The target is an Asp/Glu racemase from the SAR116 cluster.

Target sequence: MTRKPVIGIGQAAFHLAALRSGTFHILTTLAVSIPVIQENVEQQGFSDICIAVLASGVPVLDLEHDPEGSAAVISGHIADIEATAAAPTIILGCAGMTNIHERLQARHDAVLIDPIMAAARLMPALL

Starting minibinder sequence: MKFETFEELLEYFKENKEKVKKDPEVMAKFLKEFQKHYFEDPDPELIIEIDGDTLIINGVRIPLN

Modelled complex:
Amino acid sequence: MTRKPVIGIGQAAFHLAALRSGTFHILTTLAVSIPVIQENVEQQGFSDICIAVLASGVPVLDLEHDPEGSAAVISGHIADIEATAAAPTIILGCAGMTNIHERLQARHDAVLIDPIMAAARLMPALL
Amino acid sequence: MKFETFEELLEYFKENKEKVKKDPEVMAKFLKEFQKHYFEDPDPELIIEIDGDTLIINGVRIPLN
């Protein structure tokens, strides 16, 4: 077999969420990203278990320049999702959120998935 | 870990290959710094390929050996 393993960080997050919980939401940064993310979910076959793709409105640069304020906004969106489902699984659709992930996870019963961490955890299995 | 230049990031990788390769938290931090320093798009999809001993991120080859 000559095929080389290829994995996208979004792909890794979808599979991890499916294994862990069976359903998930996606919370991304800006609303303009939603159609591309939805298309990716559909093309990879996860439409039936992706409950919603939502946007926080917090751009990546604000995550770096004002992490405390950005985390508070994102936490509000997570809480809104928690109001509709007990302990939902939420993929945080911004690759740069590692620094605030632990802060958000500590504040919420929701299972928060970081796509970069999902990919990093799956890569040893592919080697 | 933080790096002021892309060259510093690559030098860290060359000196710490086994740590980056085997520890998911170190790999995740490396990927975050790589994305920050290498791509102009602030939120690009990372496509990761493994070609034997070479890690390829969005077409950029990074030797694992």

Nothing here has been measured: every structure and every effect on binding is a computed prediction.

What happens with E45A+L46N, at neighbouring positions in a binder loop? Predicted binding is weaker. In the starting design, E45 hydrogen-bonds to the backbone of target I9 and G10, while L46 pairs its backbone with I9 and rests against target I9 and I116. The new design has no reliable placement on the target. Losing either the acidic group or the hydrophobic side chain could be responsible, and the starting design remains the running best.

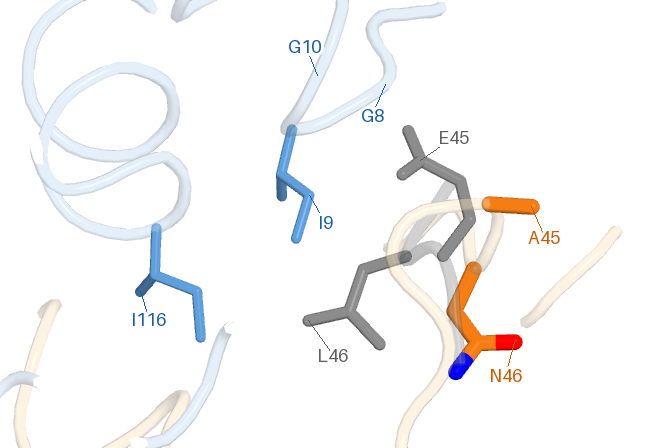
E45A+L46N laid onto the earlier pose, with old side chains in gray, new ones in orange, and target G8, I9, G10 and I116 in blue. Dashes in these pictures mark polar contacts in a single prediction; a bond that most other predictions lack is treated as absent in the text.

How does the binder fare with P42R+L46A+E49W? Predicted binding is reduced. Beforehand, loop residues P42 and L46 touch target V60 and the I9/I116 patch, respectively, and E49, on the first strand, lies against target V6. Afterwards the pose is too uncertain to read, so we cannot divide the blame between a shortened leucine and the bulky newcomers.

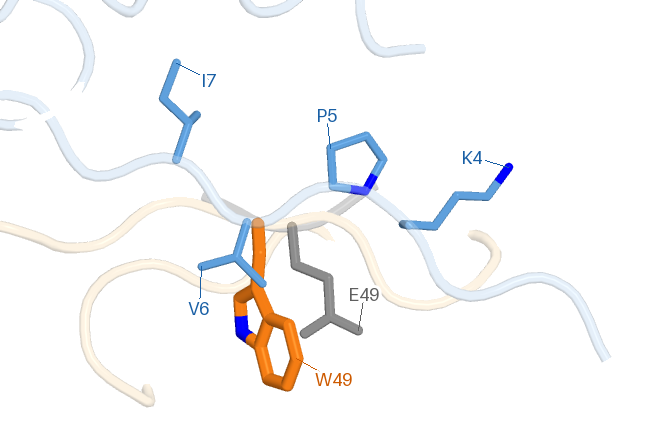
E49W beside target K4, P5, V6 and I7.

What about L31K+I50M+D51W, spanning the second helix and first strand? This design has weaker predicted binding. Binder L31 normally meets target I116, I50 bonds to the backbone of target P5 and nestles against L126 and L127, and D51 forms a salt bridge with target K4. No dependable pose emerges. Placing a charge on a hydrophobic patch and removing a charge pair are both plausible costs, though neither is tested alone.

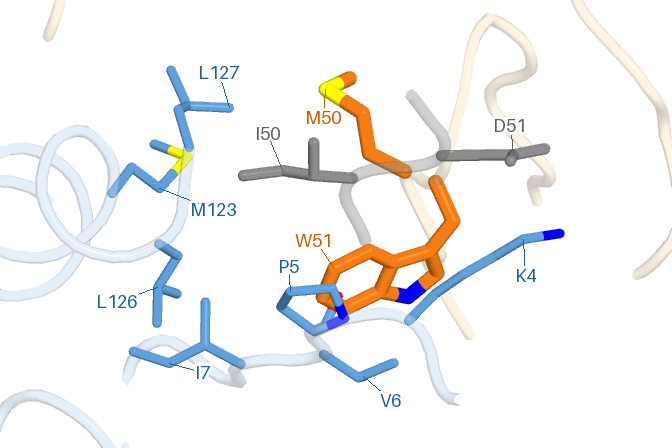
I50M+D51W laid onto the earlier pose, near target K4, P5, L126 and L127.

What does L46S do by itself? It reduces predicted binding, and the binder no longer settles into a convincing position. Serine has the backbone atoms needed to bond with target I9, but its small polar side chain cannot cover I9 and I116 as leucine does. We can infer that the side chain matters here, perhaps by shielding that backbone bond from water.

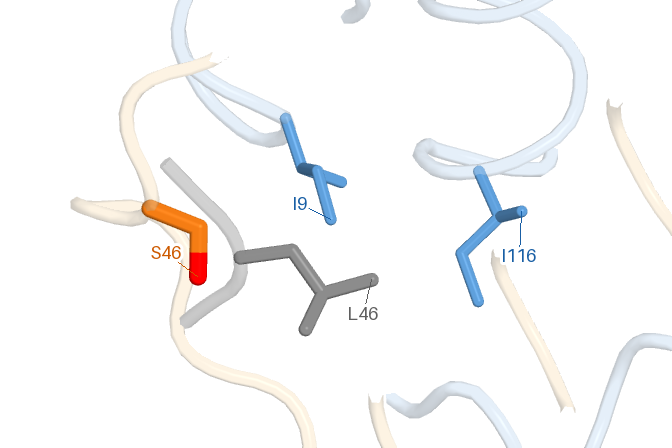
L46S with target I9 and I116.

And if the second helix carries K32Y? Predicted binding is stronger, and this design becomes the running best. The lysine offers a hydrogen bond to target N99. The tyrosine instead lies across target G96, T98, N99 and I116 and hydrogen-bonds to E64. A broad ring with a polar tip appears to suit this partly polar, partly hydrophobic surface, where the target's glycine leaves room for a close approach.

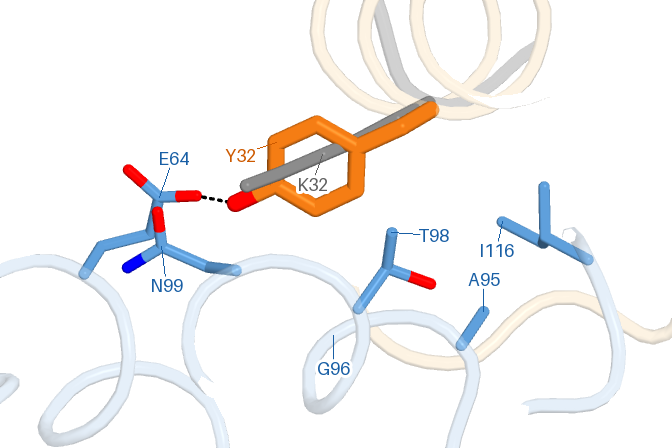
K32Y among target E64, G96, T98, N99 and I116.

With Y32 in place, what comes of Y38K+D43M? Predicted binding is improved, and both mutations are carried forward. Helix position 38 makes no lasting target contact in either form. In the loop, D43 touches target C94 and hydrogen-bonds to the backbone of A95, whereas M43 gives up that bond and lies against V60 and C94. Binder P42 leaves V60, while D41 now meets target L30 and V60 and bonds to the V60 backbone. Methionine's flexible, nonpolar chain may fit this surface better, but Y38K could also contribute.

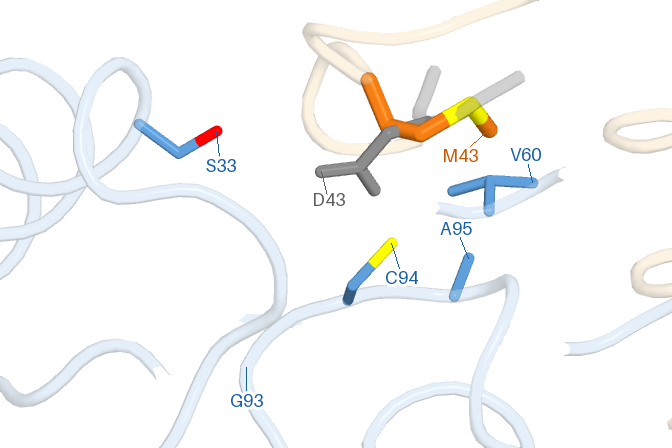
D43M near target V60, C94 and A95.

Where does P24E+K38N+D41G take us? To much weaker predicted binding. On the second helix, E24 keeps proline's contact with target R121 and adds a salt bridge, and position 38 stays out of the interface. G41, however, only grazes target V60, without aspartate's hydrogen bond or its contact with L30. The loop may be where the cost lies. In any case, a new salt bridge does not guarantee a better design.

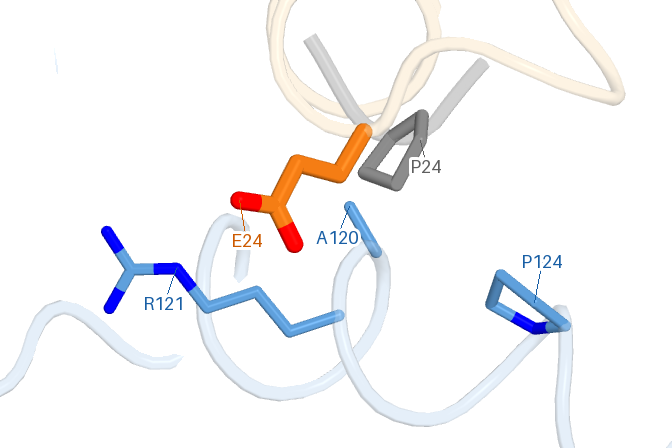
P24E beside target A120, R121 and P124.

What would you expect from L9F+M27L+Q35V, all in the binder's helices? Predicted binding is greatly reduced. In the running best, M27 touches target A120 and Q35 touches A95, while L9 has no regular partner on the target. The mutant cannot be placed with confidence. Altered side-chain shapes might disturb either the interface or the binder's own fold, and we cannot tell which.

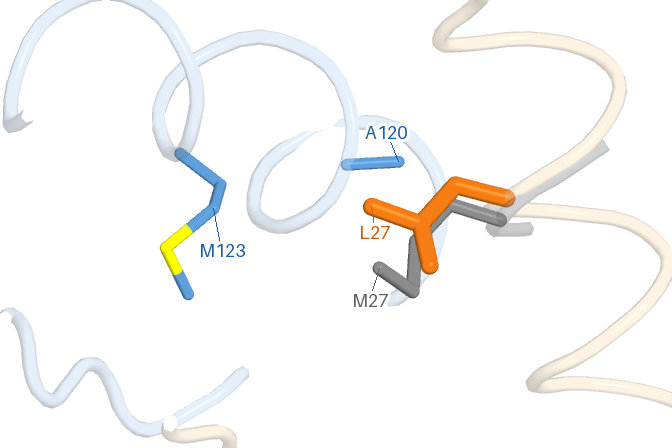
M27L with target A120 and M123.

How about V20I+P44G, in the first helix and the loop? Predicted binding comes out weaker. Neither position holds a target contact before or after, yet other residues shift. Binder D41 lets go of target L30 and V60, while binder E25, P42 and M43 pick up target M117, V60 and S33, respectively. Exchanging rigid proline for flexible glycine may loosen the loop, though this pair does not isolate that effect.

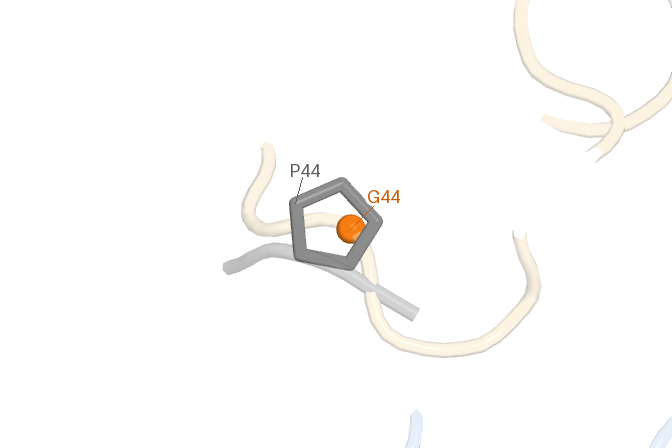
P44G, with no target residue near enough to draw.

What is the effect of E49M on the first strand? Predicted binding is reduced. Methionine lies against target K4 and V6 just as glutamate does, so the local contacts offer little explanation. Glutamate's negative charge may be useful near K4. Farther away, binder D41 loses its hold on target L30 and V60, and P42 returns to V60.

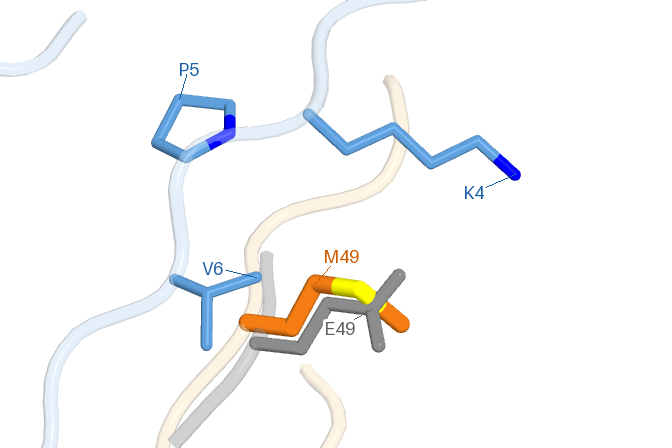
E49M alongside target K4, P5 and V6.

What follows from K29E, a charge reversal on the second helix? The result is weaker predicted binding. Neither lysine nor glutamate engages the target steadily here, and the visible difference is that binder Y32 loses its hydrogen bond to target E64. An indirect effect on the helix is possible, but the contacts do not establish a cause.

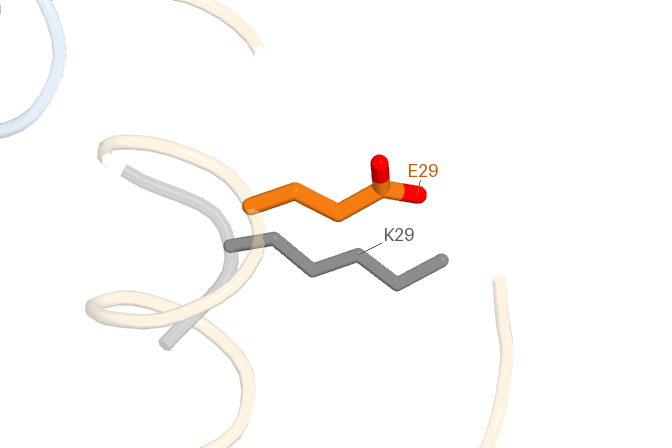
K29E, with no target residue within drawing range.

How does K2V+K21F+L46K compare with the running best? Its predicted binding is far weaker. V2, near the binder's N terminus, loses lysine's salt bridge to target E64, and F21, in the first helix, loses a faint contact with L127. K46 retains the backbone bond and contact with target I9, but brings a charge to a hydrophobic neighbour. Binder K36 also loses its salt bridge to E64, and D41 its bond to V60. Both the lost charge pairs and the lysine at position 46 are reasonable suspects.

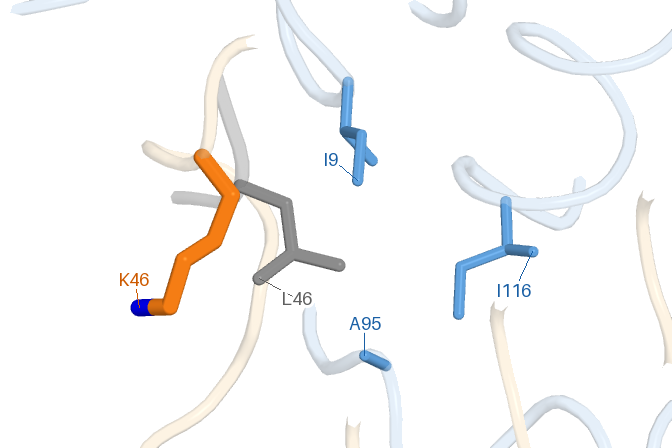
L46K near target I9, A95 and I116.

What do you make of P24R+E45D+D51I? Predicted binding is sharply reduced. R24 touches target A120 and R121, putting positive charges close together. D45 keeps glutamate's bonds to the backbone of target I9 and G10, but the shorter side chain lacks the bond to N40. I51 still touches target K4, now with no charge to complement it. The loop's grip around target V60 also slackens. Any of these changes could contribute.

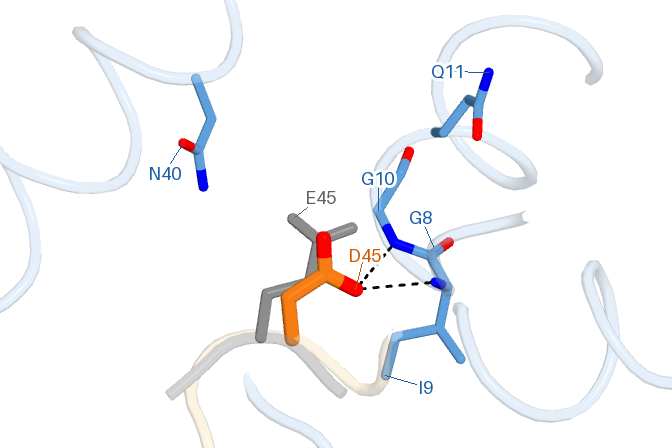
E45D with target G8, I9, G10 and N40.

What does P44G do alone? It makes predicted binding weaker. Position 44 still has no persistent target contact. Binder M43 gains target S33, but Y32 loses its bond to E64, and D41 loses both L30 and its bond to the V60 backbone. In this setting, proline probably helps by holding the loop in shape.

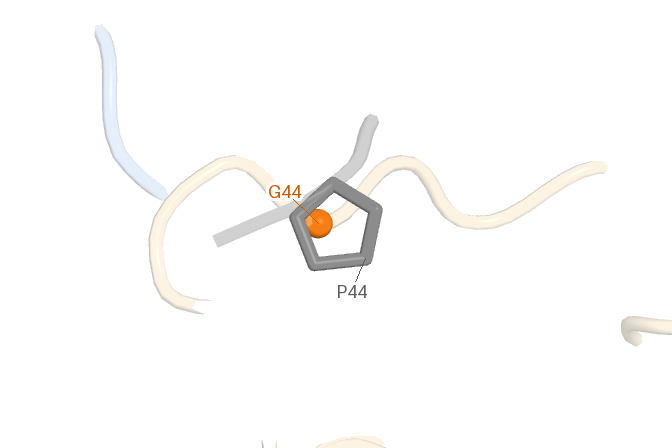
The single mutation P44G, with no target residue close enough to show.

And the combination K29E+P44G? Predicted binding is reduced, as it is with each mutation separately. Neither site takes up a stable target contact, and binder D41 comes away from target L30 and V60. The cost again seems indirect, and the running best is still the design carrying K32Y+Y38K+D43M.

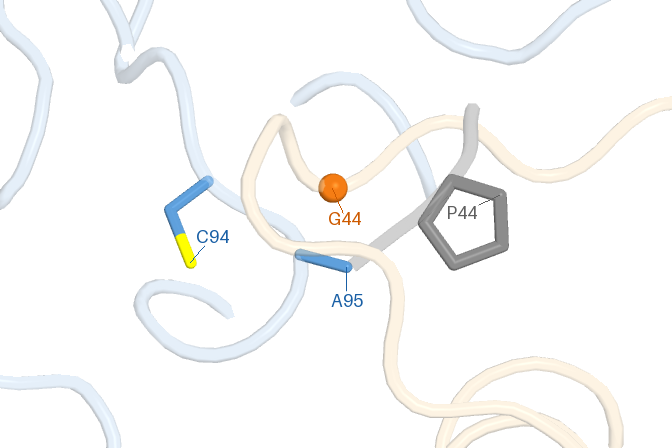
P44G near target C94 and A95, with the old binder laid onto the new pose.

What happens with H37F+F39G+P44G, in the second helix and the loop that follows it? Predicted binding is stronger, and all three mutations join the running best. Positions 37 and 39 have no sustained target contact before or after, and G44 merely brushes target I9 and A95. The loop rearranges, however: D41 releases target L30 and V60, while M43 settles against S33 and I37 and forms a backbone-to-backbone hydrogen bond with A95. The glycines may together permit a new loop shape. Since P44G alone is unfavorable, the gain appears to need H37F, F39G or both.

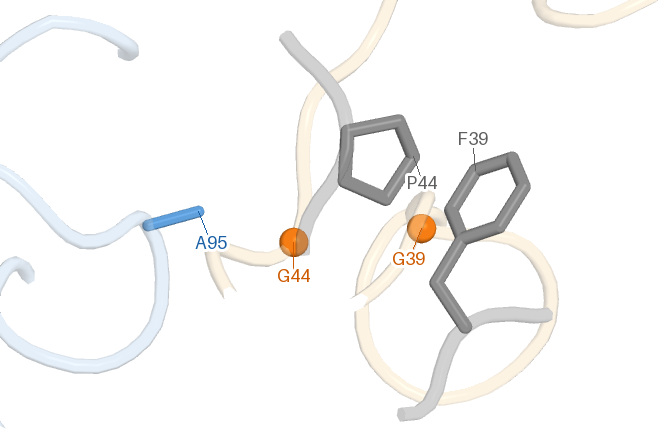
F39G+P44G near target A95, with the old binder laid onto the new pose.

From this design, where does Y32L+Q35F+L46V lead? Predicted binding is much weaker. L32 touches target A95 and T98, surrendering tyrosine's reach to G96, N99 and I116. Position 35 moves from target A95 to I9 and I116, and V46 keeps the backbone bond and contact with I9. Binder P42 shifts onto the same patch as F35, and M43 loses its bond to A95. The phenylalanine may displace the loop, but the smaller side chains at 32 and 46 could matter as much.

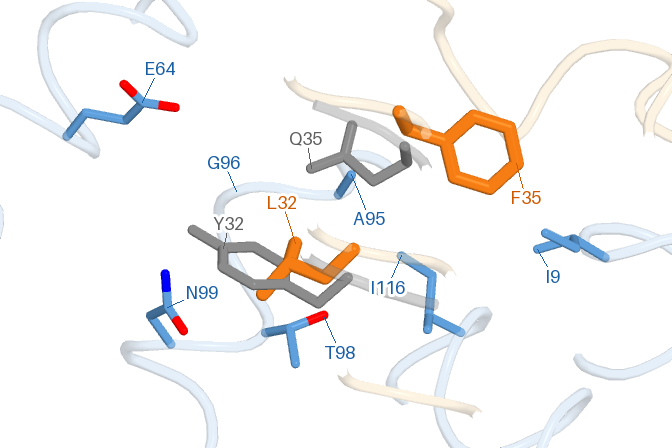
Y32L+Q35F among target I9, A95, G96, T98, N99 and I116.

What if Y32L is the only mutation? Predicted binding is reduced, though less than with the triple mutation. Leucine retains target T98 but misses G96, N99 and I116, and binder K36 loses its salt bridge to E64. New contacts from binder L31 to target A120 and from Q35 to I116 do not make up the difference. Tyrosine outperforms both lysine and leucine, which suggests that this site rewards the breadth of its ring.

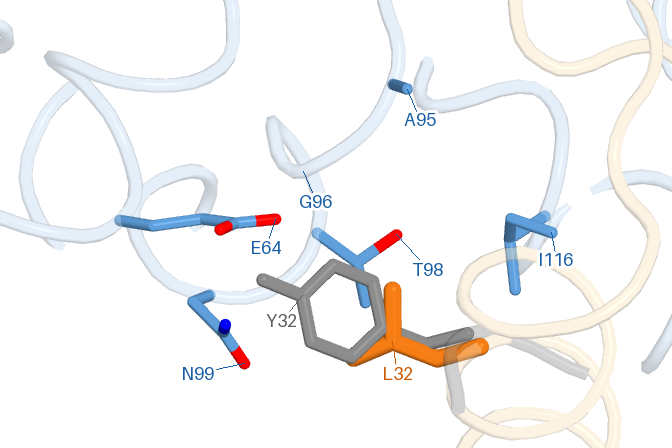
Y32L facing target E64, G96, T98, N99 and I116.

How does the running best respond to L46N? Its predicted binding is greatly reduced. Asparagine preserves both the backbone bond and the contact with target I9, but the nearby loop shifts: binder P42 and M43 leave target S33 for C94 and F14, respectively, and M43 loses its bond to A95. As with serine, a polar side chain seems a poor partner for I9, even when it still touches.

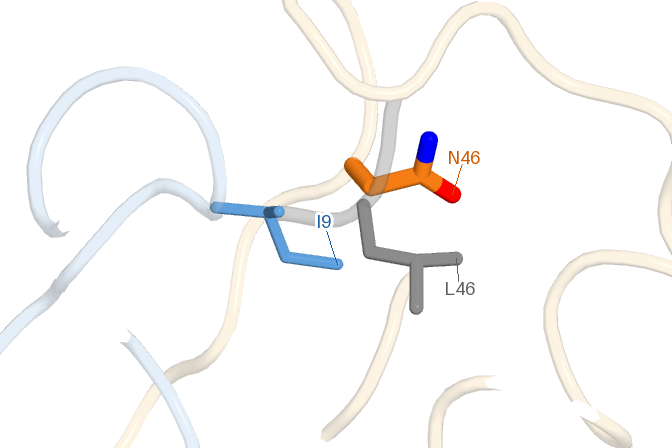
L46N against target I9.

The best design overall carries K32Y+H37F+Y38K+F39G+D43M+P44G. Its predicted binding is far stronger than that of the starting design, and its interface is modelled with confidence.

Final sequence: MKFETFEELLEYFKENKEKVKKDPEVMAKFLYEFQKFKGEDPMGELIIEIDGDTLIINGVRIPLN

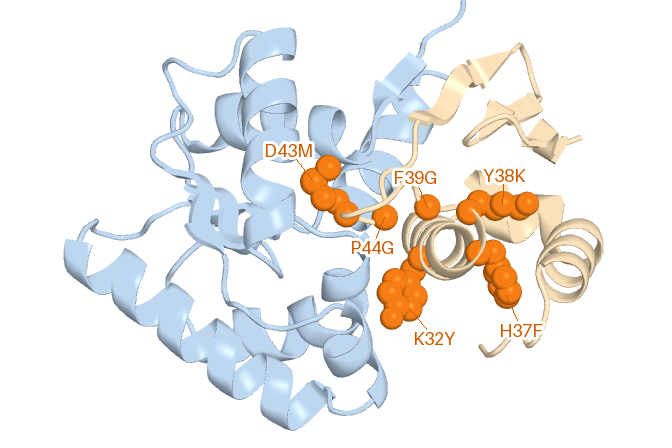
The whole final complex, with the target in pale blue, the binder in pale orange and the side chains that differ from the start as orange spheres.

So what does this target want from a binder? The predictions favor an extended segment that pairs with the target's backbone, with binder L46, I48 and I50 bonding to target I9, I7 and P5. Hydrophobic side chains accompany that pairing: L46 against I9, I48 against M123, and I50 against L126 and L127. Leucine is the preferred residue at 46, since every design replacing it fares worse. Acidic residues are retained alongside, with E45 bonding to the I9 backbone and E49 and D51 next to target K4.

On the second helix, the clearest predicted preference is for tyrosine at 32, spread over target G96, T98, N99 and I116. Nonpolar M27, A28 and L31 cover the target helix from I116 to M123, and K36 pairs with target E64, although none of these is tested alone. In the loop, the favored arrangement sets M43 against target S33 and I37 with its backbone bonded to A95, and it comes with F37, G39 and G44 as a group.

The predictions argue against small or polar residues at 46, trading the ring at 32 for leucine or lysine, methionine at 49, glutamate at 29, and glycine at 44 on its own. More tentatively, they discourage a positive charge facing target R121 or I116. They also favor judging mutations in context, because residues that scarcely meet the target can change how their neighbours sit on it.